Designing a minibinder against a nuclear transport factor 2 family protein

The target, a nuclear transport factor 2 family protein from Alphaproteobacteria, has this sequence: MQMSVEENKQVVRDYFSASAVGDLARLDQLIADDATRWMIPSTPFSGVANKAEMMAAFEAVSGASDEPFGNEVEHITAEDNRVSVTATSYLKLRSGKVYANQYHFLFFVENGKITSIKEYFDTAHFNEIFTPEEMAKLG

The starting binder, 82 residues long, is: SIEEEKKKILKKLEEAEKNPEGGLASYVALALAYKSNRNSGFSDEFVEEIYRRAVKLFEKFDDPRSEFLRKVAEAMLEERKQ

Co-folded model of the target and the binder:
């Protein structure tokens, strides 16, 4: 059965809910085995990740903070199998520095599973905050 | 138990050390470093061993992420020096 636009939006909402609390089992269900995630260039984490890499990254992020990751969804728009999201993220580091970024995500959804994610954000801000020294203080 | 958790971490680290692909191995090693640091039941010596092995793992790969994470792991070691 073909998925509706509203069903595709729900898959994406579930993805954000699961990632916010580090629910790795749910993320594994929502992401297709052959999925890829592309992250806008110019950070150490940029480029394409496969599902195994995405899952390991979620595990690393879960270990880095006691608090849920702070992506707050602002707008969600969908057409065909594409879901476009604007969101903000927030993290106060132990040093007192604040990571506050604005994201655009483009999801591709097929058969109730995410097959592709493109992530866009302010890389200058990301790199300013997430230095090796700041990353070493996480966890 | 503490000993069971140590065994799980060491097994996953050994698996990452055998992986020919730096991309997956680097995320796994980072996750293990954070996990070991968060467990207050682990000795300093155990956590430092995980950090040193993470540095060695990241040194095997020359992609930008592995190089960045090597610097992170080295900084983790510096913070634990007393």
């Amino acid at each position: 059965m073909q998925m509706s636009v509203e069903e595709n939006k729900q898959v994406v909402r579930d993805y954000f809910s699961a990632s916010a609390v580090g629910d790795l089992a749910r993320l594994d269900q929502l992401i297709a085995d052959d999925a890829t995630r592309w992250m806008i260039p110019s950070t150490p984490f940029s480029g394409v990740a496969n599902k195994a890499e995405m899952m390991a990254a979620f595990e690393a992020v879960s270990g880095a903070s006691d608090e849920p990751f702070g992506n707050e969804v602002e707008h969600i728009t969908a057409e065909d199998n594409r879901v476009s999201v604007t969101a903000t993220s927030y993290l106060k580091l132990r040093s007192g520095k604040v990571y506050a970024n604005q994201y655009h995500f483009l999801f591709f959804v097929e058969n109730g599973k995410i097959t592709s994610i493109k992530e866009y954000f302010d890389t200058a801000h990301f790199n300013e905050i997430f230095t090796p020294e700041e990353m070493a203080k996480l966890g | 138990s503490i000993e069971e958790e140590k065994k799980k971490i060491l097994k996953k680290l050994e698996e990452a050390e055998k992986n020919p692909e730096g991309g997956l191995a680097s995320y796994v090693a980072l996750a293990l470093a954070y996990k070991s640091n968060r467990n207050s039941g682990f000795s300093d010596e155990f956590v430092e061993e995980i950090y040193r092995r993470a540095v060695k793992l990241f040194e095997k790969f020359d992609d930008p992420r592995s190089e960045f994470l090597r610097k992170v792991a080295e900084a983790m070691l510096e913070e634990r020096k007393q």

Two binder helices meet the site. Helix 2 lies along the target's helical stretch from A52 to A64 and reaches the loop residue D66. Helix 4 covers the target's loop at P44 and F45 and the segment from F130 to K137. Much of this surface consists of small side chains and accessible backbone.

All structures and binding outcomes here are computational estimates, and none has been measured. Each trial makes several swaps in the binder and is compared with the parent sequence, the best design up to that point.

Trial 1, G23L+N37S+R38V, makes the modelled interaction much weaker. Binder R38, on helix 2, had formed a salt bridge with target D66 and a hydrogen bond to the backbone of target G63. Valine is short and uncharged and can do neither, which probably outweighs the closer contact of L23 with target E53. S37 remains peripheral.

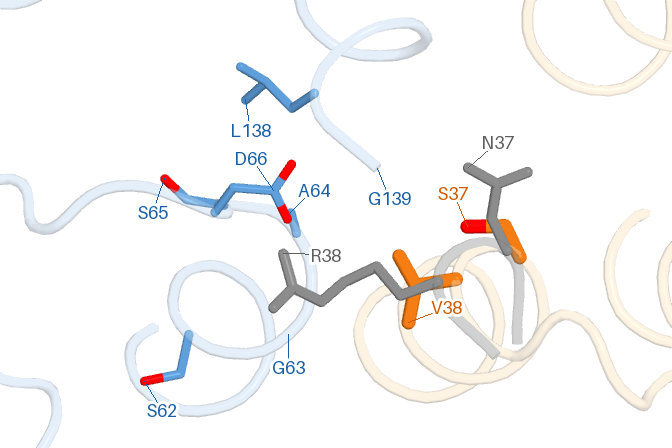
R38V and N37S near target G63, D66 and G139, with old side chains gray, new ones orange and target residues blue. Each close-up shows one of several predicted models, with close polar atoms joined by dashes; only those that persist from model to model count as bonds in the text.

In trial 2, G23N+L24N+K71I+V72Y, the predicted effect is strongly negative. No reliable complex emerges, so only the old contacts offer clues. Binder L24 had rested against target A52 and E53, and V72 against target P132, M135 and A136. Asparagine makes the first spot polar, while tyrosine may crowd the second.

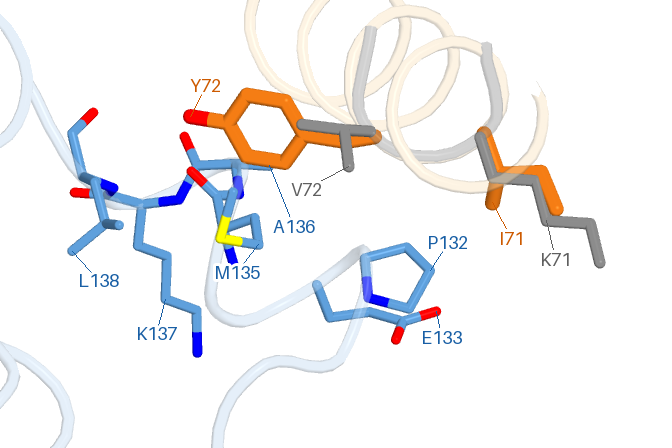
V72Y and K71I, laid onto the parent's pose, beside target P132, M135 and A136.

Trial 3, G23F+R65I+F68Y, gives a far poorer predicted binder. On helix 4, I65 still meets target F45, and Y68 keeps all of phenylalanine's neighbours while adding a hydrogen bond to the backbone of target F130. F23 leans on target E53. Binder Y34 loses touch with target L138, but the contacts do not explain so large a drop.

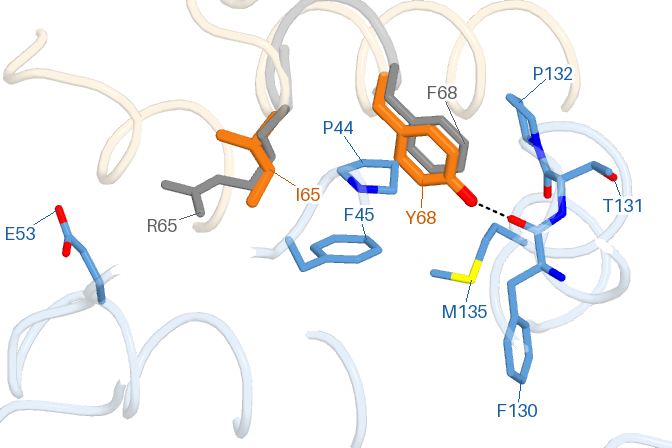
F68Y and R65I near target P44, F45 and F130.

Trial 4, L30V+A31K+N37H, is predicted to diminish binding sharply, and the binder's placement becomes uncertain. Binder L30 and A31 had both sat against target A60, with A31 also meeting target E59. Lysine might seem a good partner for that glutamate, but a close approach between helices may leave room only for a small residue.

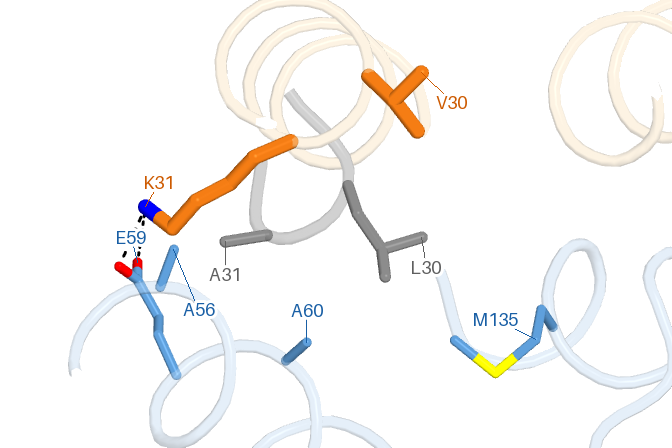
A31K and L30V opposite target E59 and A60.

With L30I+Y34L+L69V+K71W in trial 5, the modelled interaction gets far weaker and no dependable structure results. Binder Y34 had covered target G63, A64 and L138 and hydrogen-bonded to the backbone of target M135, a bond leucine's side chain cannot make. Isoleucine and valine also branch close to the backbone, which suits helices less well than the leucines they replace.

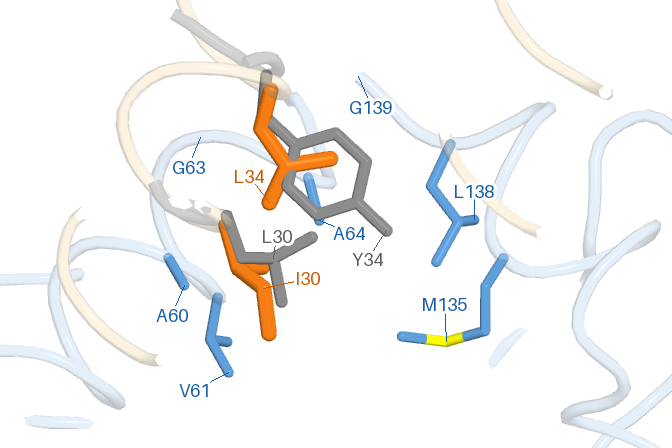
Y34L and L30I, laid onto the parent's pose, near target A60, A64 and M135.

Trial 6, V28A+R38M+L69S+V72L, has a large negative predicted effect, leaving the docking unresolved. Methionine has much of arginine's length but no charge to offer target D66. Serine at binder position 69 gives up the greasy surface that had met target F45. Either loss could matter.

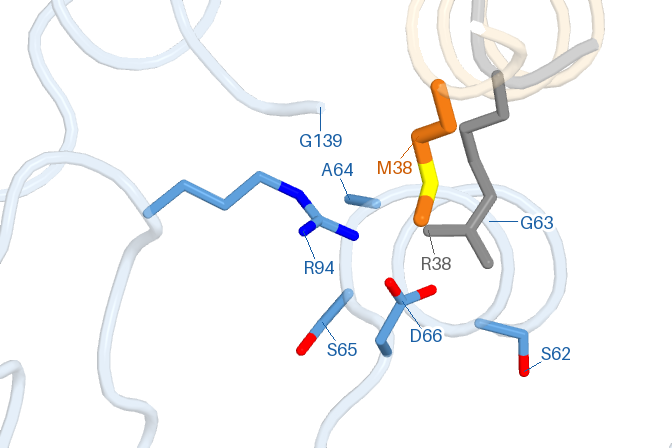
R38M beside target G63, S65 and D66.

Trial 7, G23D+Y27F+M76L+E79D, yields a much poorer predicted binder. Binder D23 puts a negative charge next to target E53, a likely repulsion, and F27 loses the tyrosine's contact with that same glutamate. L76 still meets target A136, but the shorter D79 only grazes target K137. New backbone hydrogen bonds from binder R65 to target P44 and F45 do not rescue the design.

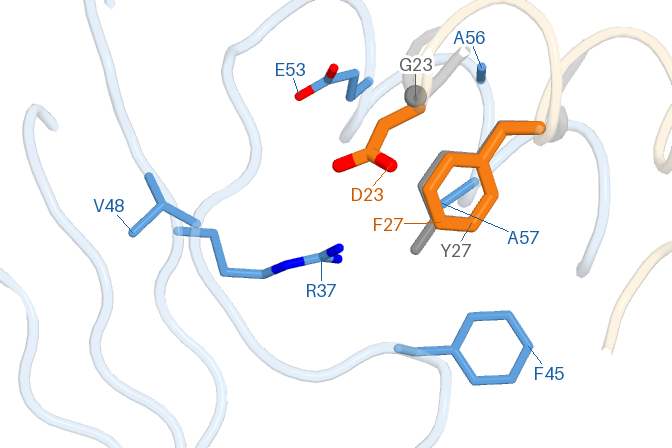
Y27F and G23D around target F45, E53 and A57.

For trial 8, L24A+Y34W+R65E, the modelled interaction is again much weaker. Binder A24 and E65 keep their predecessors' neighbours. W34 preserves the bond to the backbone of target M135 but leaves target G63, while binder L30 slips off target A60 and binder A31 off target E59. The larger ring may be nudging helix 2 out of place.

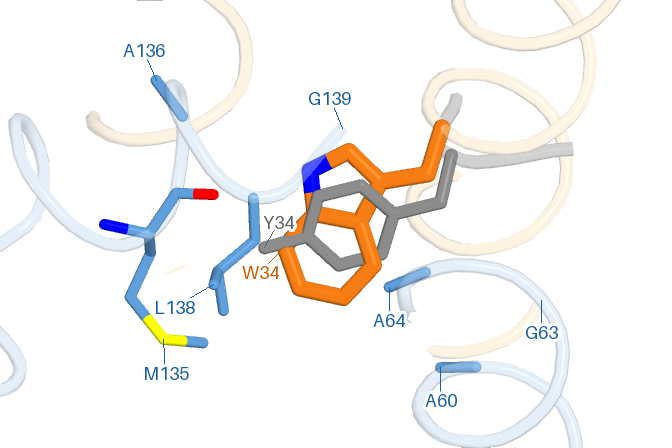
Y34W among target G63, A64, M135 and L138.

Trial 9, L30D+Y34K+F68I+V72A, is predicted to diminish binding greatly, with no trustworthy arrangement of the two chains. Two largely nonpolar contacts on helix 2 become charged. On helix 4, two side chains shrink, including F68, which had spanned target P44, F45, T131, P132 and M135. Both helices plausibly lose their fit.

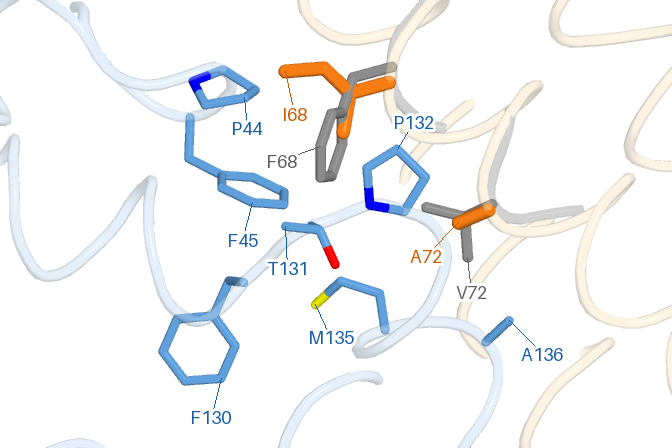
F68I and V72A, laid onto the parent's pose, near target F45, P132 and M135.

The swaps of trial 10, L24G+L30Q+Y34S+R38M, have a strongly negative predicted effect, and the binder finds no clear position. All lie on helix 2. Glycine removes the side chain that met target A52, glutamine brings a polar group to target A60, serine is probably too short to reach target M135, and methionine cannot pair with target D66.

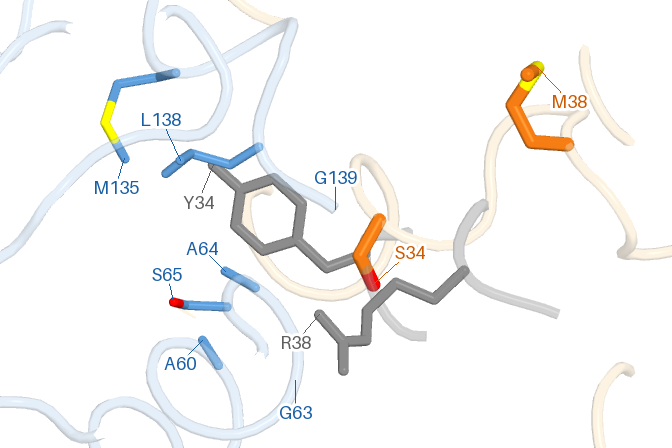
Y34S and R38M near target G63, A64 and M135.

Trial 11, Y27V+Y34F+R38K, produces a far poorer predicted binder. Binder K38 keeps the salt bridge with target D66, though its backbone hydrogen bonds shift to target S62 and S65. F34, lacking the hydroxyl, loses target M135 and L138, and V27 no longer reaches target F45 or E53. Keeping the charge pair appears insufficient when both tyrosines change.

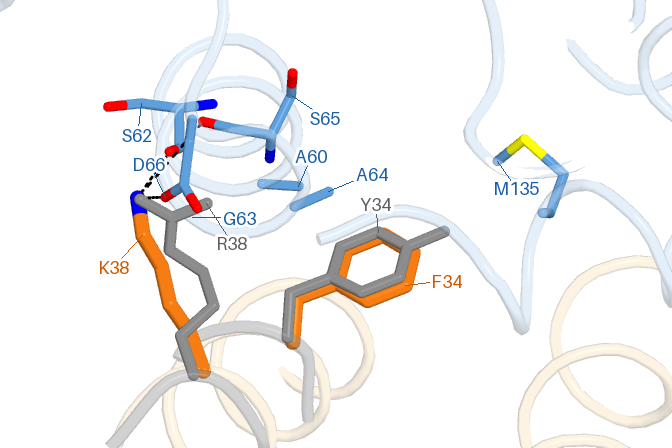
R38K and Y34F near target S62, A64, S65 and D66.

Trial 12, K8E+K12R+R65K+F68H, is predicted to boost binding. On helix 1, position 8 has no lasting target contact before or after, and R12 retains the salt bridge with target E59. Binder K65 stays against target F45, and its backbone now hydrogen-bonds to that of target P44. H68 gives up target M135 but keeps the other neighbours and bonds to the backbone of target F130. Binder Y27 also gains a hydrogen bond to target R37, and Y34 a contact with target A60.

A compact polar ring may suit this mix of nonpolar surface and backbone. However, Y68 also bonded to target F130 in trial 3, so that bond alone does not ensure a gain, and no single swap can take the credit. All four carry forward into the parent sequence.

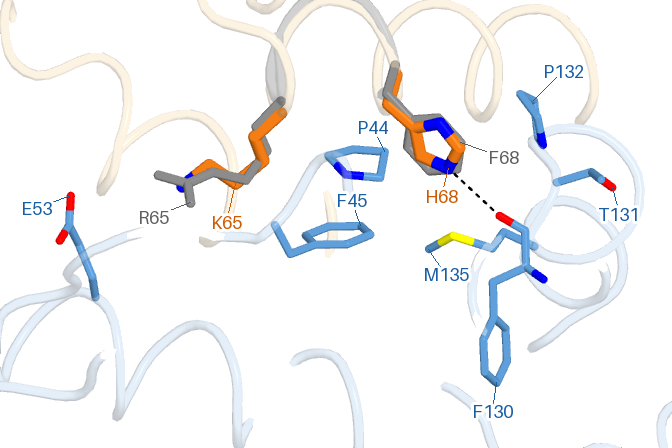
F68H and R65K beside target P44, F45, F130 and P132.

In trial 13, E21N+Y51L+E79L, the modelled interaction gets stronger. Binder E79 had met target K137 without forming a salt bridge, whereas L79 contacts both target A136 and K137. Leucine may suit the alanine and the hydrocarbon stem of the lysine. Binder N21, in a loop, just brushes target E53, and position 51 on helix 3 stays off the interface.

Elsewhere, binder K35 gains a salt bridge with target E59. The contacts that Y27 and Y34 had just gained disappear, as does a hydrogen bond from the backbone of binder L24 to target E53. The benefit cannot be pinned on one swap, and all three join the parent sequence.

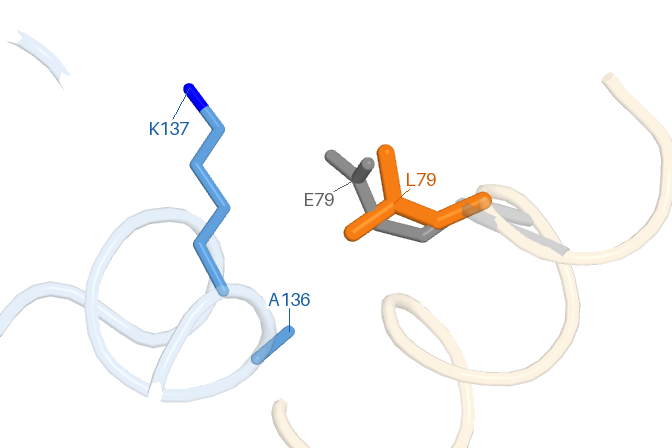
E79L next to target A136 and K137.

Trial 14, R38Y+K65E+A75V, makes a much poorer predicted binder. Binder Y38 finds the backbone of target A136 but abandons target G63 and D66, and E65 loses the backbone bond with target P44. V75 adds contact with target E133 and A136, yet binder L79 comes away from A136. The lost polar links are a likely cause.

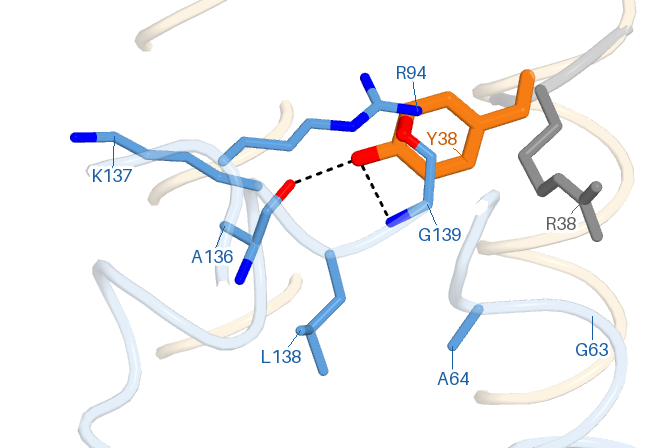
R38Y near target G63, A136 and G139.

Trial 15, R12K+V28L+L30K+M76N, has a large negative predicted effect and gives no convincing complex. Binder K12 had paired with target E59 in the starting design, so it is a less likely culprit. More suspect are a charge at binder position 30, facing target A60, and a polar asparagine where methionine had covered target A136.

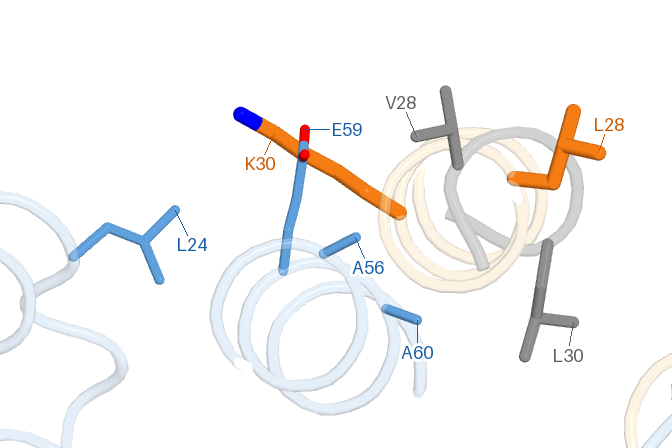
L30K and V28L, laid onto the parent's pose, near target A56, E59 and A60.

Under Y34V+R38S+V72Y in trial 16, the modelled interaction weakens greatly, and the bound geometry is uncertain. Short side chains at binder positions 34 and 38 probably cannot reach the backbone of target M135 or the charge of target D66. Tyrosine at 72 may again be too bulky beside target P132 and A136.

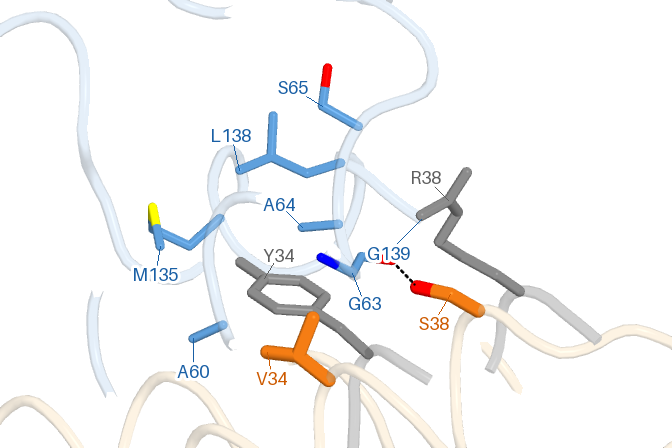
Y34V and R38S near target G63, A64 and M135.

Trial 17, G23A+L30V+K65Y+L79Q, is predicted to diminish binding steeply, with no well-defined complex. Binder L30 again gives way to a shorter residue opposite target A60, a bulky ring replaces lysine beside target P44 and F45, and glutamine removes the leucine that lay on target A136 and K137. Their separate effects remain unknown.

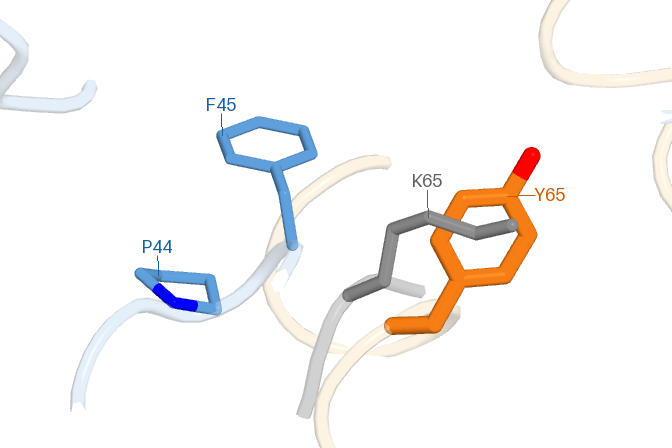
K65Y, laid onto the parent's pose, beside target P44 and F45.

The best design overall comes from trial 13 and carries K8E+K12R+E21N+Y51L+R65K+F68H+E79L. It is a far better predicted binder than the start, with a confidently modelled interface. Its sequence is: SIEEEKKEILKRLEEAEKNPNGGLASYVALALAYKSNRNSGFSDEFVEEILRRAVKLFEKFDDPKSEHLRKVAEAMLELRKQ

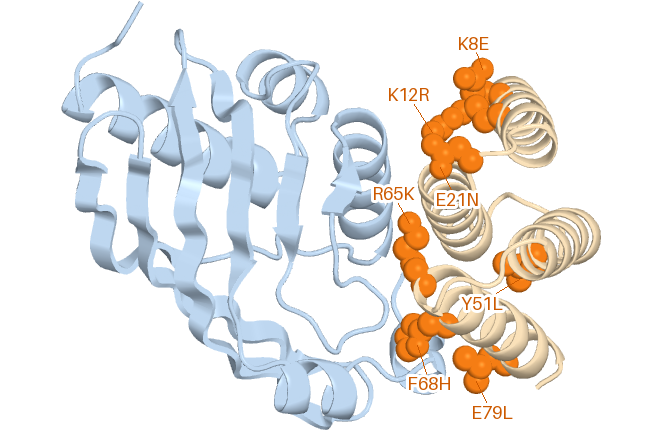
The whole final complex, with the target pale blue, the binder pale orange and side chains that differ from the start as orange spheres.

Because swaps always came in groups, the preferences at single positions are inferences. On binder helix 2, the predictions favor leucine at 24 and 30 and a small residue at 31, against the target's alanine-rich helix. They favor tyrosine at 27, reaching target F45 and E53, tyrosine at 34, bonding to the backbone of target M135, and arginine at 38, engaging target G63 and D66. Positive side chains at binder positions 12 and 35 complement target E59.

On binder helix 4, the predictions favor lysine at 65 together with histidine at 68 beside target P44, F45 and F130. Nonpolar residues complete that face: leucine at 69 on target F45, a compact valine at 72 by target P132 and M135, and methionine at 76 and leucine at 79 over target A136.

The predictions argue against replacing binder L30, Y34, R38 or V72, since every variant that did so fared far worse, even with similar side chains. They also discourage an acid next to target E53, charges facing target A60, and trading established contacts for new ones elsewhere.